# Side-chain replacements in a minibinder against a putative endonuclease

The starting design is a helical minibinder of 73 residues, modelled against a putative endonuclease from Sphingomonadaceae.

Target sequence: MNDERQPCVYILASGYNGTLYVGVTSSLVRRVWQHRTGAVPGFTSRYKVKRLVHFELFGDMGRAIAREKQIKNWRRQWKINLIETGNPDWADLASGLGLQSLDPGPKHDGS

Starting binder sequence: MSREEQERALKRLVKRAKKNPKMARAFFEEFANGVKKKNKSPDDEAAMMMLVQYMAKVGGSTEALLQKVLSMQ

Structure prediction before any mutation:
């Protein structure tokens, strides 16, 4: 069985400069998919907070949980700064995980 | 506040941290936990904006952040 656990902290947004959700998981791909499809009722489903805008990987769940609590307690401005340092356009990072991107592709007149 | 003002505020914080590392550690613990237990100067707030980026690079570790700050010019 090749199911590998990867502790990580993630931030979802409803869009550019939108509503934010901070979470922690051991399986980022599955967790983002669950938020995105509405399989888990709650805040992100209710407020359409589905775009993956930031994530951080950890070697153990304890450190990931501590980081998640830290970011949750931060002011919105600090969370925005964190996101924009690595992702200034708030692009949907889920495409790098093998999920369908929420961003429309580049516009092509001939496409 | 401009990025330039934030950078100058960070440099002043670095000087204070080098003079009193124990107080700096307490400051970074409060920053890491998002606690506004005491009134912070506008200078400290500006420096905190810069520290967000470094905190991500050290995985949220206040000890590693302190060591990073103490190594700055």

The binder sits over two target tryptophans, W74 in a loop and W78 in the helix that follows. From binder helix 2, F31 lies against both, and F31 and A32 each make a backbone hydrogen bond with W74. Binder helix 3 sets M48 against target W78, M49 against Q77 and N81, V52 among W74, W78, N81 and L82, Q53 against T85, and M55 against W74. Binder E45 forms a salt bridge with target R75, and binder G60 makes a backbone hydrogen bond with target Q70.

All structures and binding effects here come from computation, not experiment. Each mutant is built on the best design so far, called the parent, and compared with it.

## 1. M48→V

The way I see it, M48→V is a predicted gain for binding. This helix 3 position rests on target W78 with either side chain, so the contacts do not explain the gain. Valine may offer a similar nonpolar surface with less flexibility to lose on binding. This mutant becomes the parent.

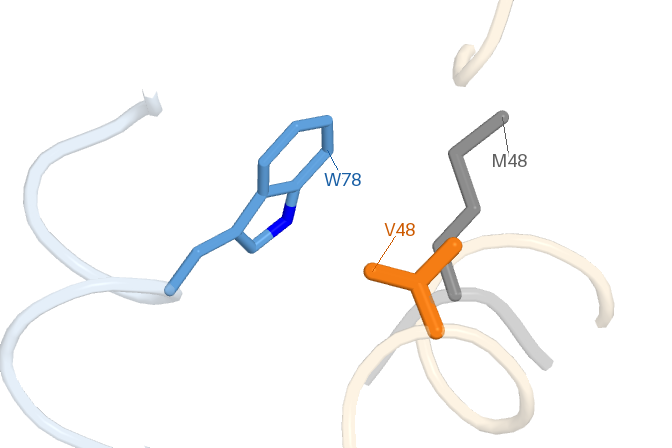
M48→V beside target W78, with the old side chain gray, the new one orange and target residues blue. Dashes in these pictures mark polar contacts in a single prediction; the discussion ignores those that don't recur across predictions.

## 2. V52→P

V52→P seems to enhance predicted affinity. Proline keeps valine's contacts with target W74, W78, N81 and L82, while binder M49 trades its packing against N81 for a backbone hydrogen bond. Proline usually disturbs a helix, but here a small adjustment of helix 3 may improve the fit. The replacement is carried forward.

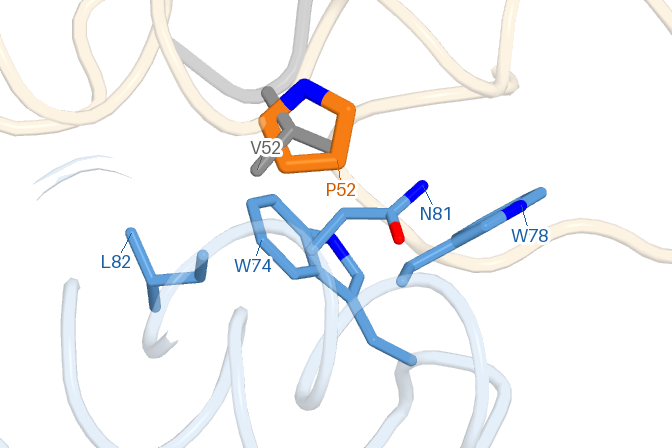
V52→P among target W74, W78, N81 and L82.

## 3. V35→G, V48→M and K68→L

The binder bearing V35→G, V48→M and K68→L is predicted to engage the target more tightly than the parent does. Loop residue 35, previously without a stable partner, now makes a backbone hydrogen bond with target R75, perhaps through glycine's conformational freedom. The restored M48 still lies on target W78, and position 68 in helix 4 has no lasting contact either way.

Binder Q53 also gains a hydrogen bond to target T85 and M55 reaches target Q70, while A32 loses its bond to W74. No single replacement can take the credit, and all three go forward.

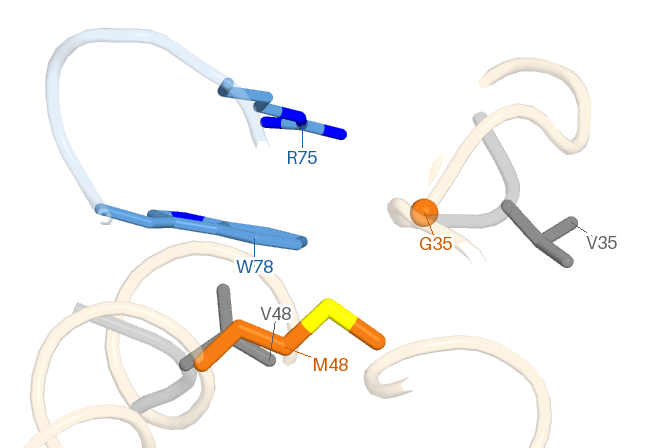
V48→M and V35→G with target R75 and W78.

## 4. F31→I

Put simply, F31→I makes the modelled binder stick far less tightly. The parent's phenylalanine spans target W74 and W78, whereas the mutant has no reliable placement. A shorter, branched side chain probably cannot stand in for a flat ring against two indoles. F31 stays.

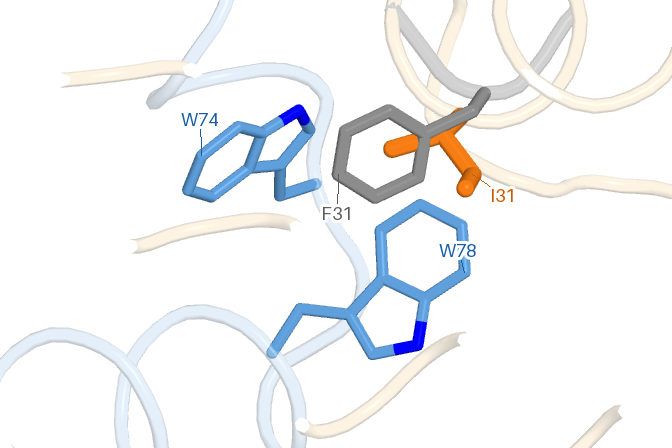
F31→I beside target W74 and W78.

## 5. F31→L, N39→T and M49→A

I read F31→L, N39→T and M49→A together as a large predicted loss. In the parent, F31 meets both target tryptophans, M49 meets target Q77 and N81, and loop residue N39 has no steady partner. The mutant's binding mode is uncertain. Losing the ring is a plausible cause, but the three effects cannot be separated, and none of the replacements is kept.

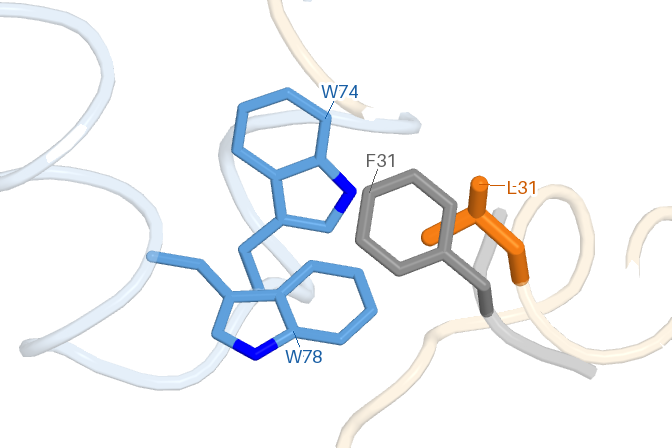
F31→L beside target W74 and W78.

## 6. M49→F

M49→F appears to diminish computed affinity. Phenylalanine keeps the packing on target Q77 and the backbone bond to N81, and also reaches W78, but binder Q53 loses its hydrogen bond to target T85. The rigid ring may win its extra contact by nudging helix 3 out of place. The parent stands.

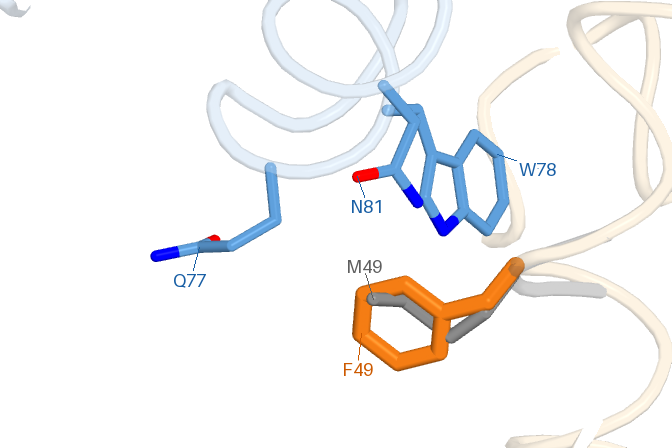
M49→F with target Q77, W78 and N81.

## 7. P52→T

With P52→T, the binder is expected to hold the target far less tightly than the parent does. Proline nestles against target W74, W78 and L82, and the threonine mutant yields no trustworthy complex. Threonine is shaped much like valine, which did sit here, so I suspect its hydroxyl suits this nonpolar patch poorly. P52 is retained.

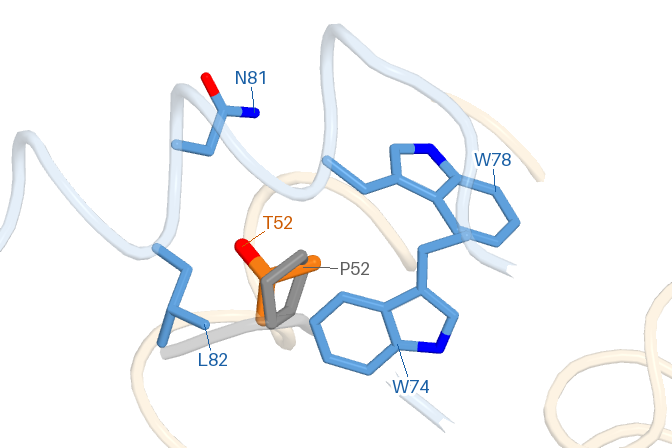
P52→T, laid onto the parent's pose, with target W74, W78, N81 and L82.

## 8. P52→S

In short, P52→S greatly loosens the binder's predicted grip. Its position on the target is too uncertain to describe new contacts. Serine is small and polar, and would presumably cover little of target W74, W78 and L82. The parent is unchanged.

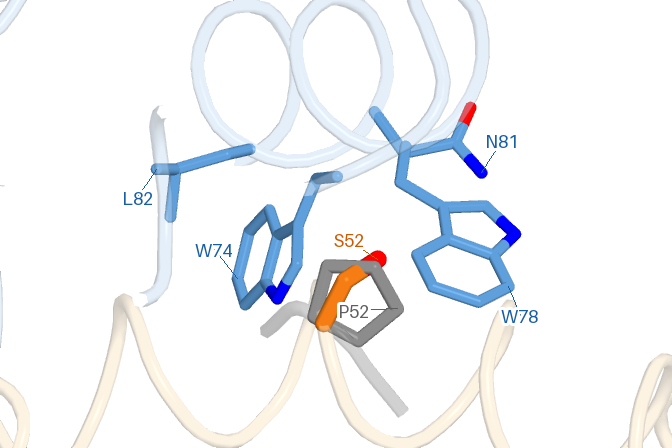
P52→S among target W74, W78, N81 and L82.

## 9. E30→D

To my eye, E30→D is a gain for modelled binding. Neither acid makes a persistent target contact from this helix 2 position, so the contacts offer no explanation. The shorter side chain keeps the charge and might influence how neighbouring F31 is presented. D30 joins the parent.

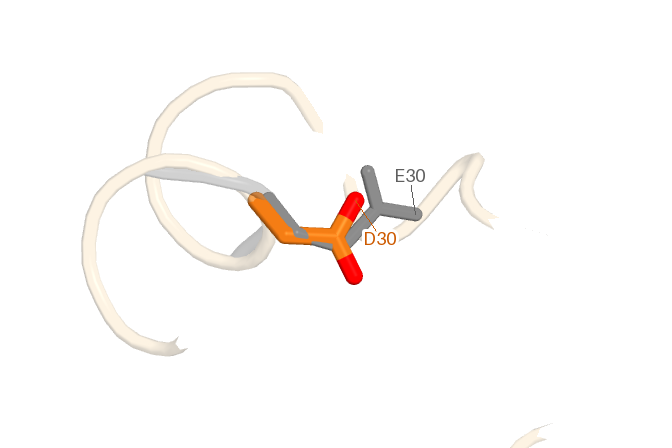
E30→D, with no target residue close enough to be drawn.

## 10. G34→A

G34→A seems to lower predicted affinity. This loop glycine only grazes target N73, W74, R75 and W78. Alanine settles against N73, but binder F31 loses its backbone hydrogen bond to target W74. Even a methyl group may be enough to shift the loop and the adjoining helix. Glycine stays.

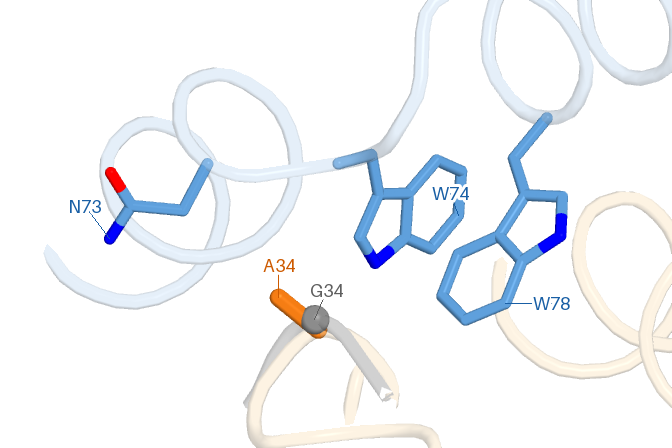
G34→A with target N73, W74 and W78.

## 11. F31→L, K40→R and M49→L

The binder carrying F31→L, K40→R and M49→L is computed to engage the target far less tightly than the parent. L31 keeps the backbone bond to target W74 and the contact with W78, but no longer packs against W74. L49 keeps its bond to target N81 but lets go of Q77. Loop residue R40, like lysine, puts a positive charge near target R75, and binder M55 loses target Q70. Thinner packing probably matters, though no one replacement can be blamed. All three are dropped.

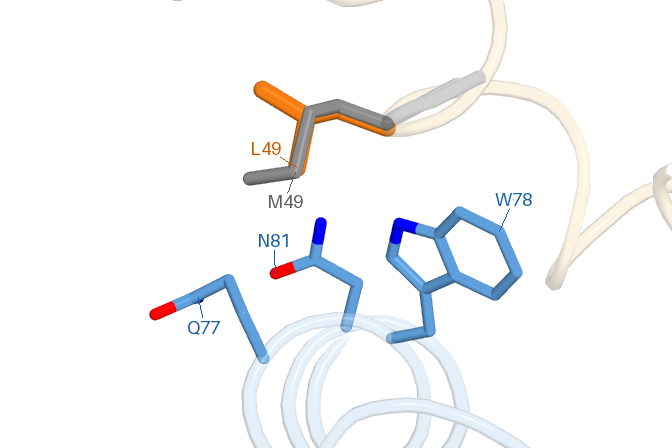
M49→L with target Q77, W78 and N81.

## 12. P52→S

Put simply, P52→S, now on the parent containing D30, is predicted to make the binder stick far less tightly. Again no dependable arrangement replaces proline's fit against target W74, W78 and L82. D30 evidently does not rescue serine here, and the parent stands.

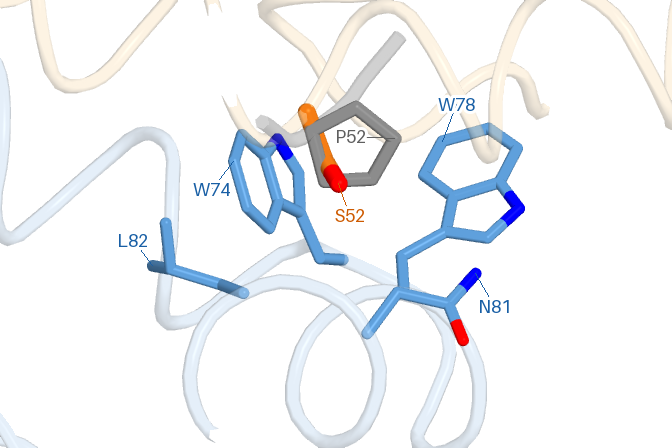
P52→S beside target W74, W78, N81 and L82.

## 13. P52→M

As I see it, P52→M is a large loss for predicted binding. The mutant cannot be placed with confidence, although methionine is chemically suited to target W74, W78 and L82. Taken with valine, threonine and serine, this suggests that the site needs a side chain both compact and nonpolar. Proline remains.

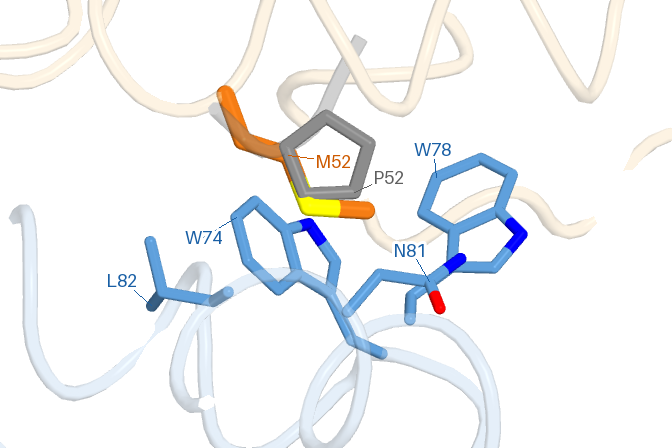
P52→M among target W74, W78, N81 and L82.

## 14. G34→T

G34→T seems to cut modelled affinity sharply. Of the target residues that glycine brushes, threonine skims only N73, and binder F31 again loses its backbone bond to target W74. Binder K40 is no longer close to target R75, but any relief from repulsion fails to compensate. A branched side chain probably distorts this loop more than alanine does. The mutant is set aside.

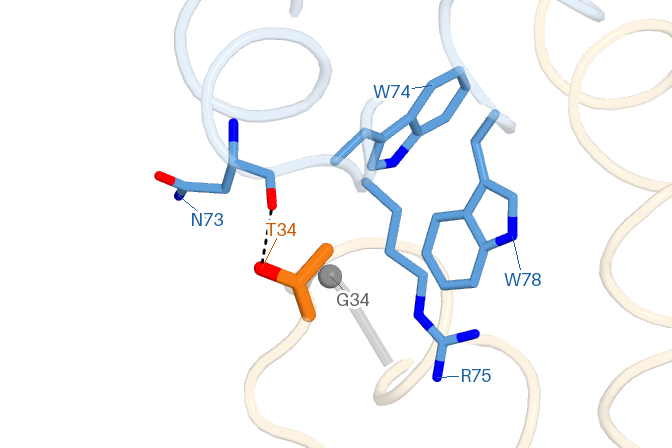
G34→T with target N73, W74, R75 and W78.

## 15. A56→E

The binder bearing A56→E is predicted to engage the target about as tightly as the parent. From helix 3, alanine only just reaches target E56, R67 and L82. The new glutamate lies against L82 and the target's own E56, bringing two negative charges together. Added packing and repulsion may cancel, and alanine is kept.

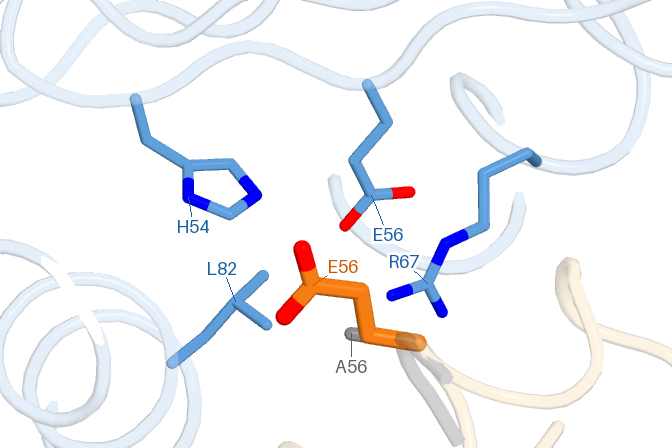
Binder A56→E with target H54, E56, R67 and L82.

## 16. G59→A

In plain terms, G59→A makes the modelled binder hold on far less tightly. The loop glycine lightly touches target F58 and R67, and with alanine no convincing complex emerges. The loop may need a backbone shape that favors glycine, or lack room for a methyl group. These sparse contacts cannot tell us which. G59 stays.

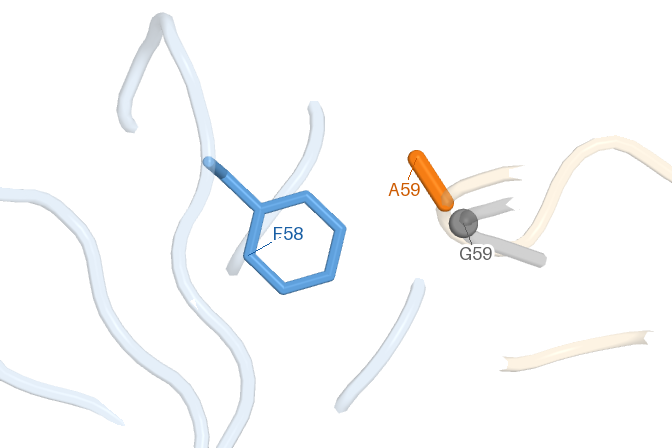
G59→A beside target F58.

## 17. E45→D

I take E45→D to be a non-event for predicted binding. Both acids form the salt bridge from helix 3 to target R75, so the pairing apparently tolerates a side chain one carbon shorter. The parent keeps E45.

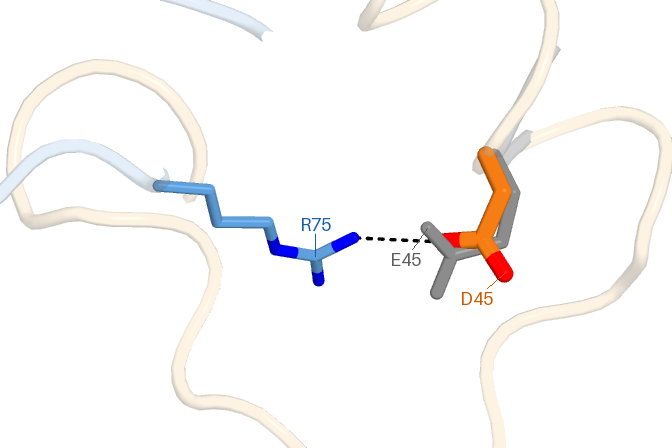
E45→D beside target R75.

## 18. M49→A

M49→A on its own seems to diminish predicted affinity. The backbone hydrogen bond to target N81 survives, but the packing against Q77 is lost. Since phenylalanine also does worse, methionine probably offers a useful mix of reach and flexibility. M49 is retained.

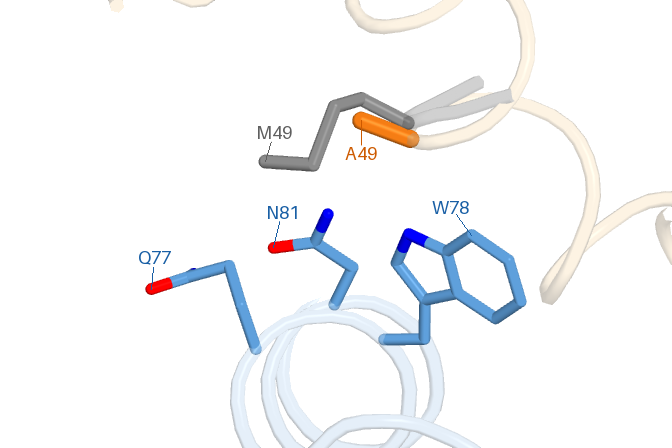
M49→A with target Q77, W78 and N81.

## The best design and what the target wants

The best design is mutant 9, which is predicted to bind far better than the start and has a confidently modelled interface. It carries E30→D, V35→G, V52→P and K68→L, with position 48 back at methionine.

Final binder sequence: MSREEQERALKRLVKRAKKNPKMARAFFEDFANGGKKKNKSPDDEAAMMMLPQYMAKVGGSTEALLQLVLSMQ

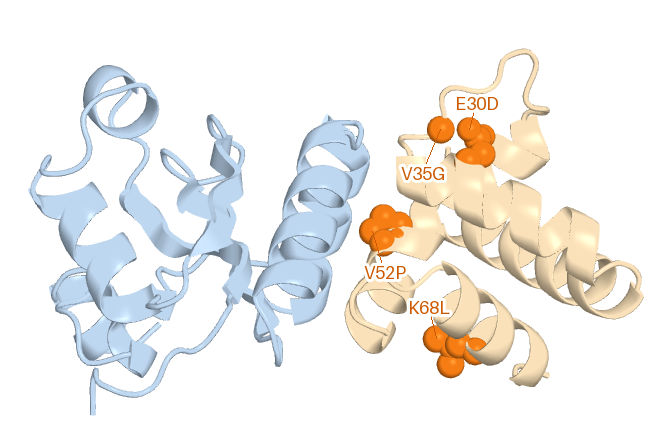
The whole final complex, with the target pale blue, the binder pale orange and side chains that differ from the start as orange spheres.

The predictions favor a binder that fits closely around target W74 and W78. That means an aromatic phenylalanine at binder position 31 and a compact nonpolar residue at 52, where proline is the best of those tried. Methionine is preferred at 49, reaching target Q77. Position 48 covers W78 with either valine or methionine, and valine does better in the only direct comparison.

Around this core, the favored design has an acid of either length at 45 for target R75, Q53 against target T85, M55 against target Q70 and W74, and a backbone bond from G60 to Q70. Glycine is preferred at binder loop positions 34 and 59. G35 adds a backbone bond to target R75, though its benefit, like that of L68, is never isolated. D30 helps without a steady contact.

The predictions argue against aliphatic replacements at 31, polar or long side chains at 52, alanine or phenylalanine at 49, and added bulk at 34 or 59. They also give no advantage to an extra contact that comes with a lost hydrogen bond or a nearby like charge.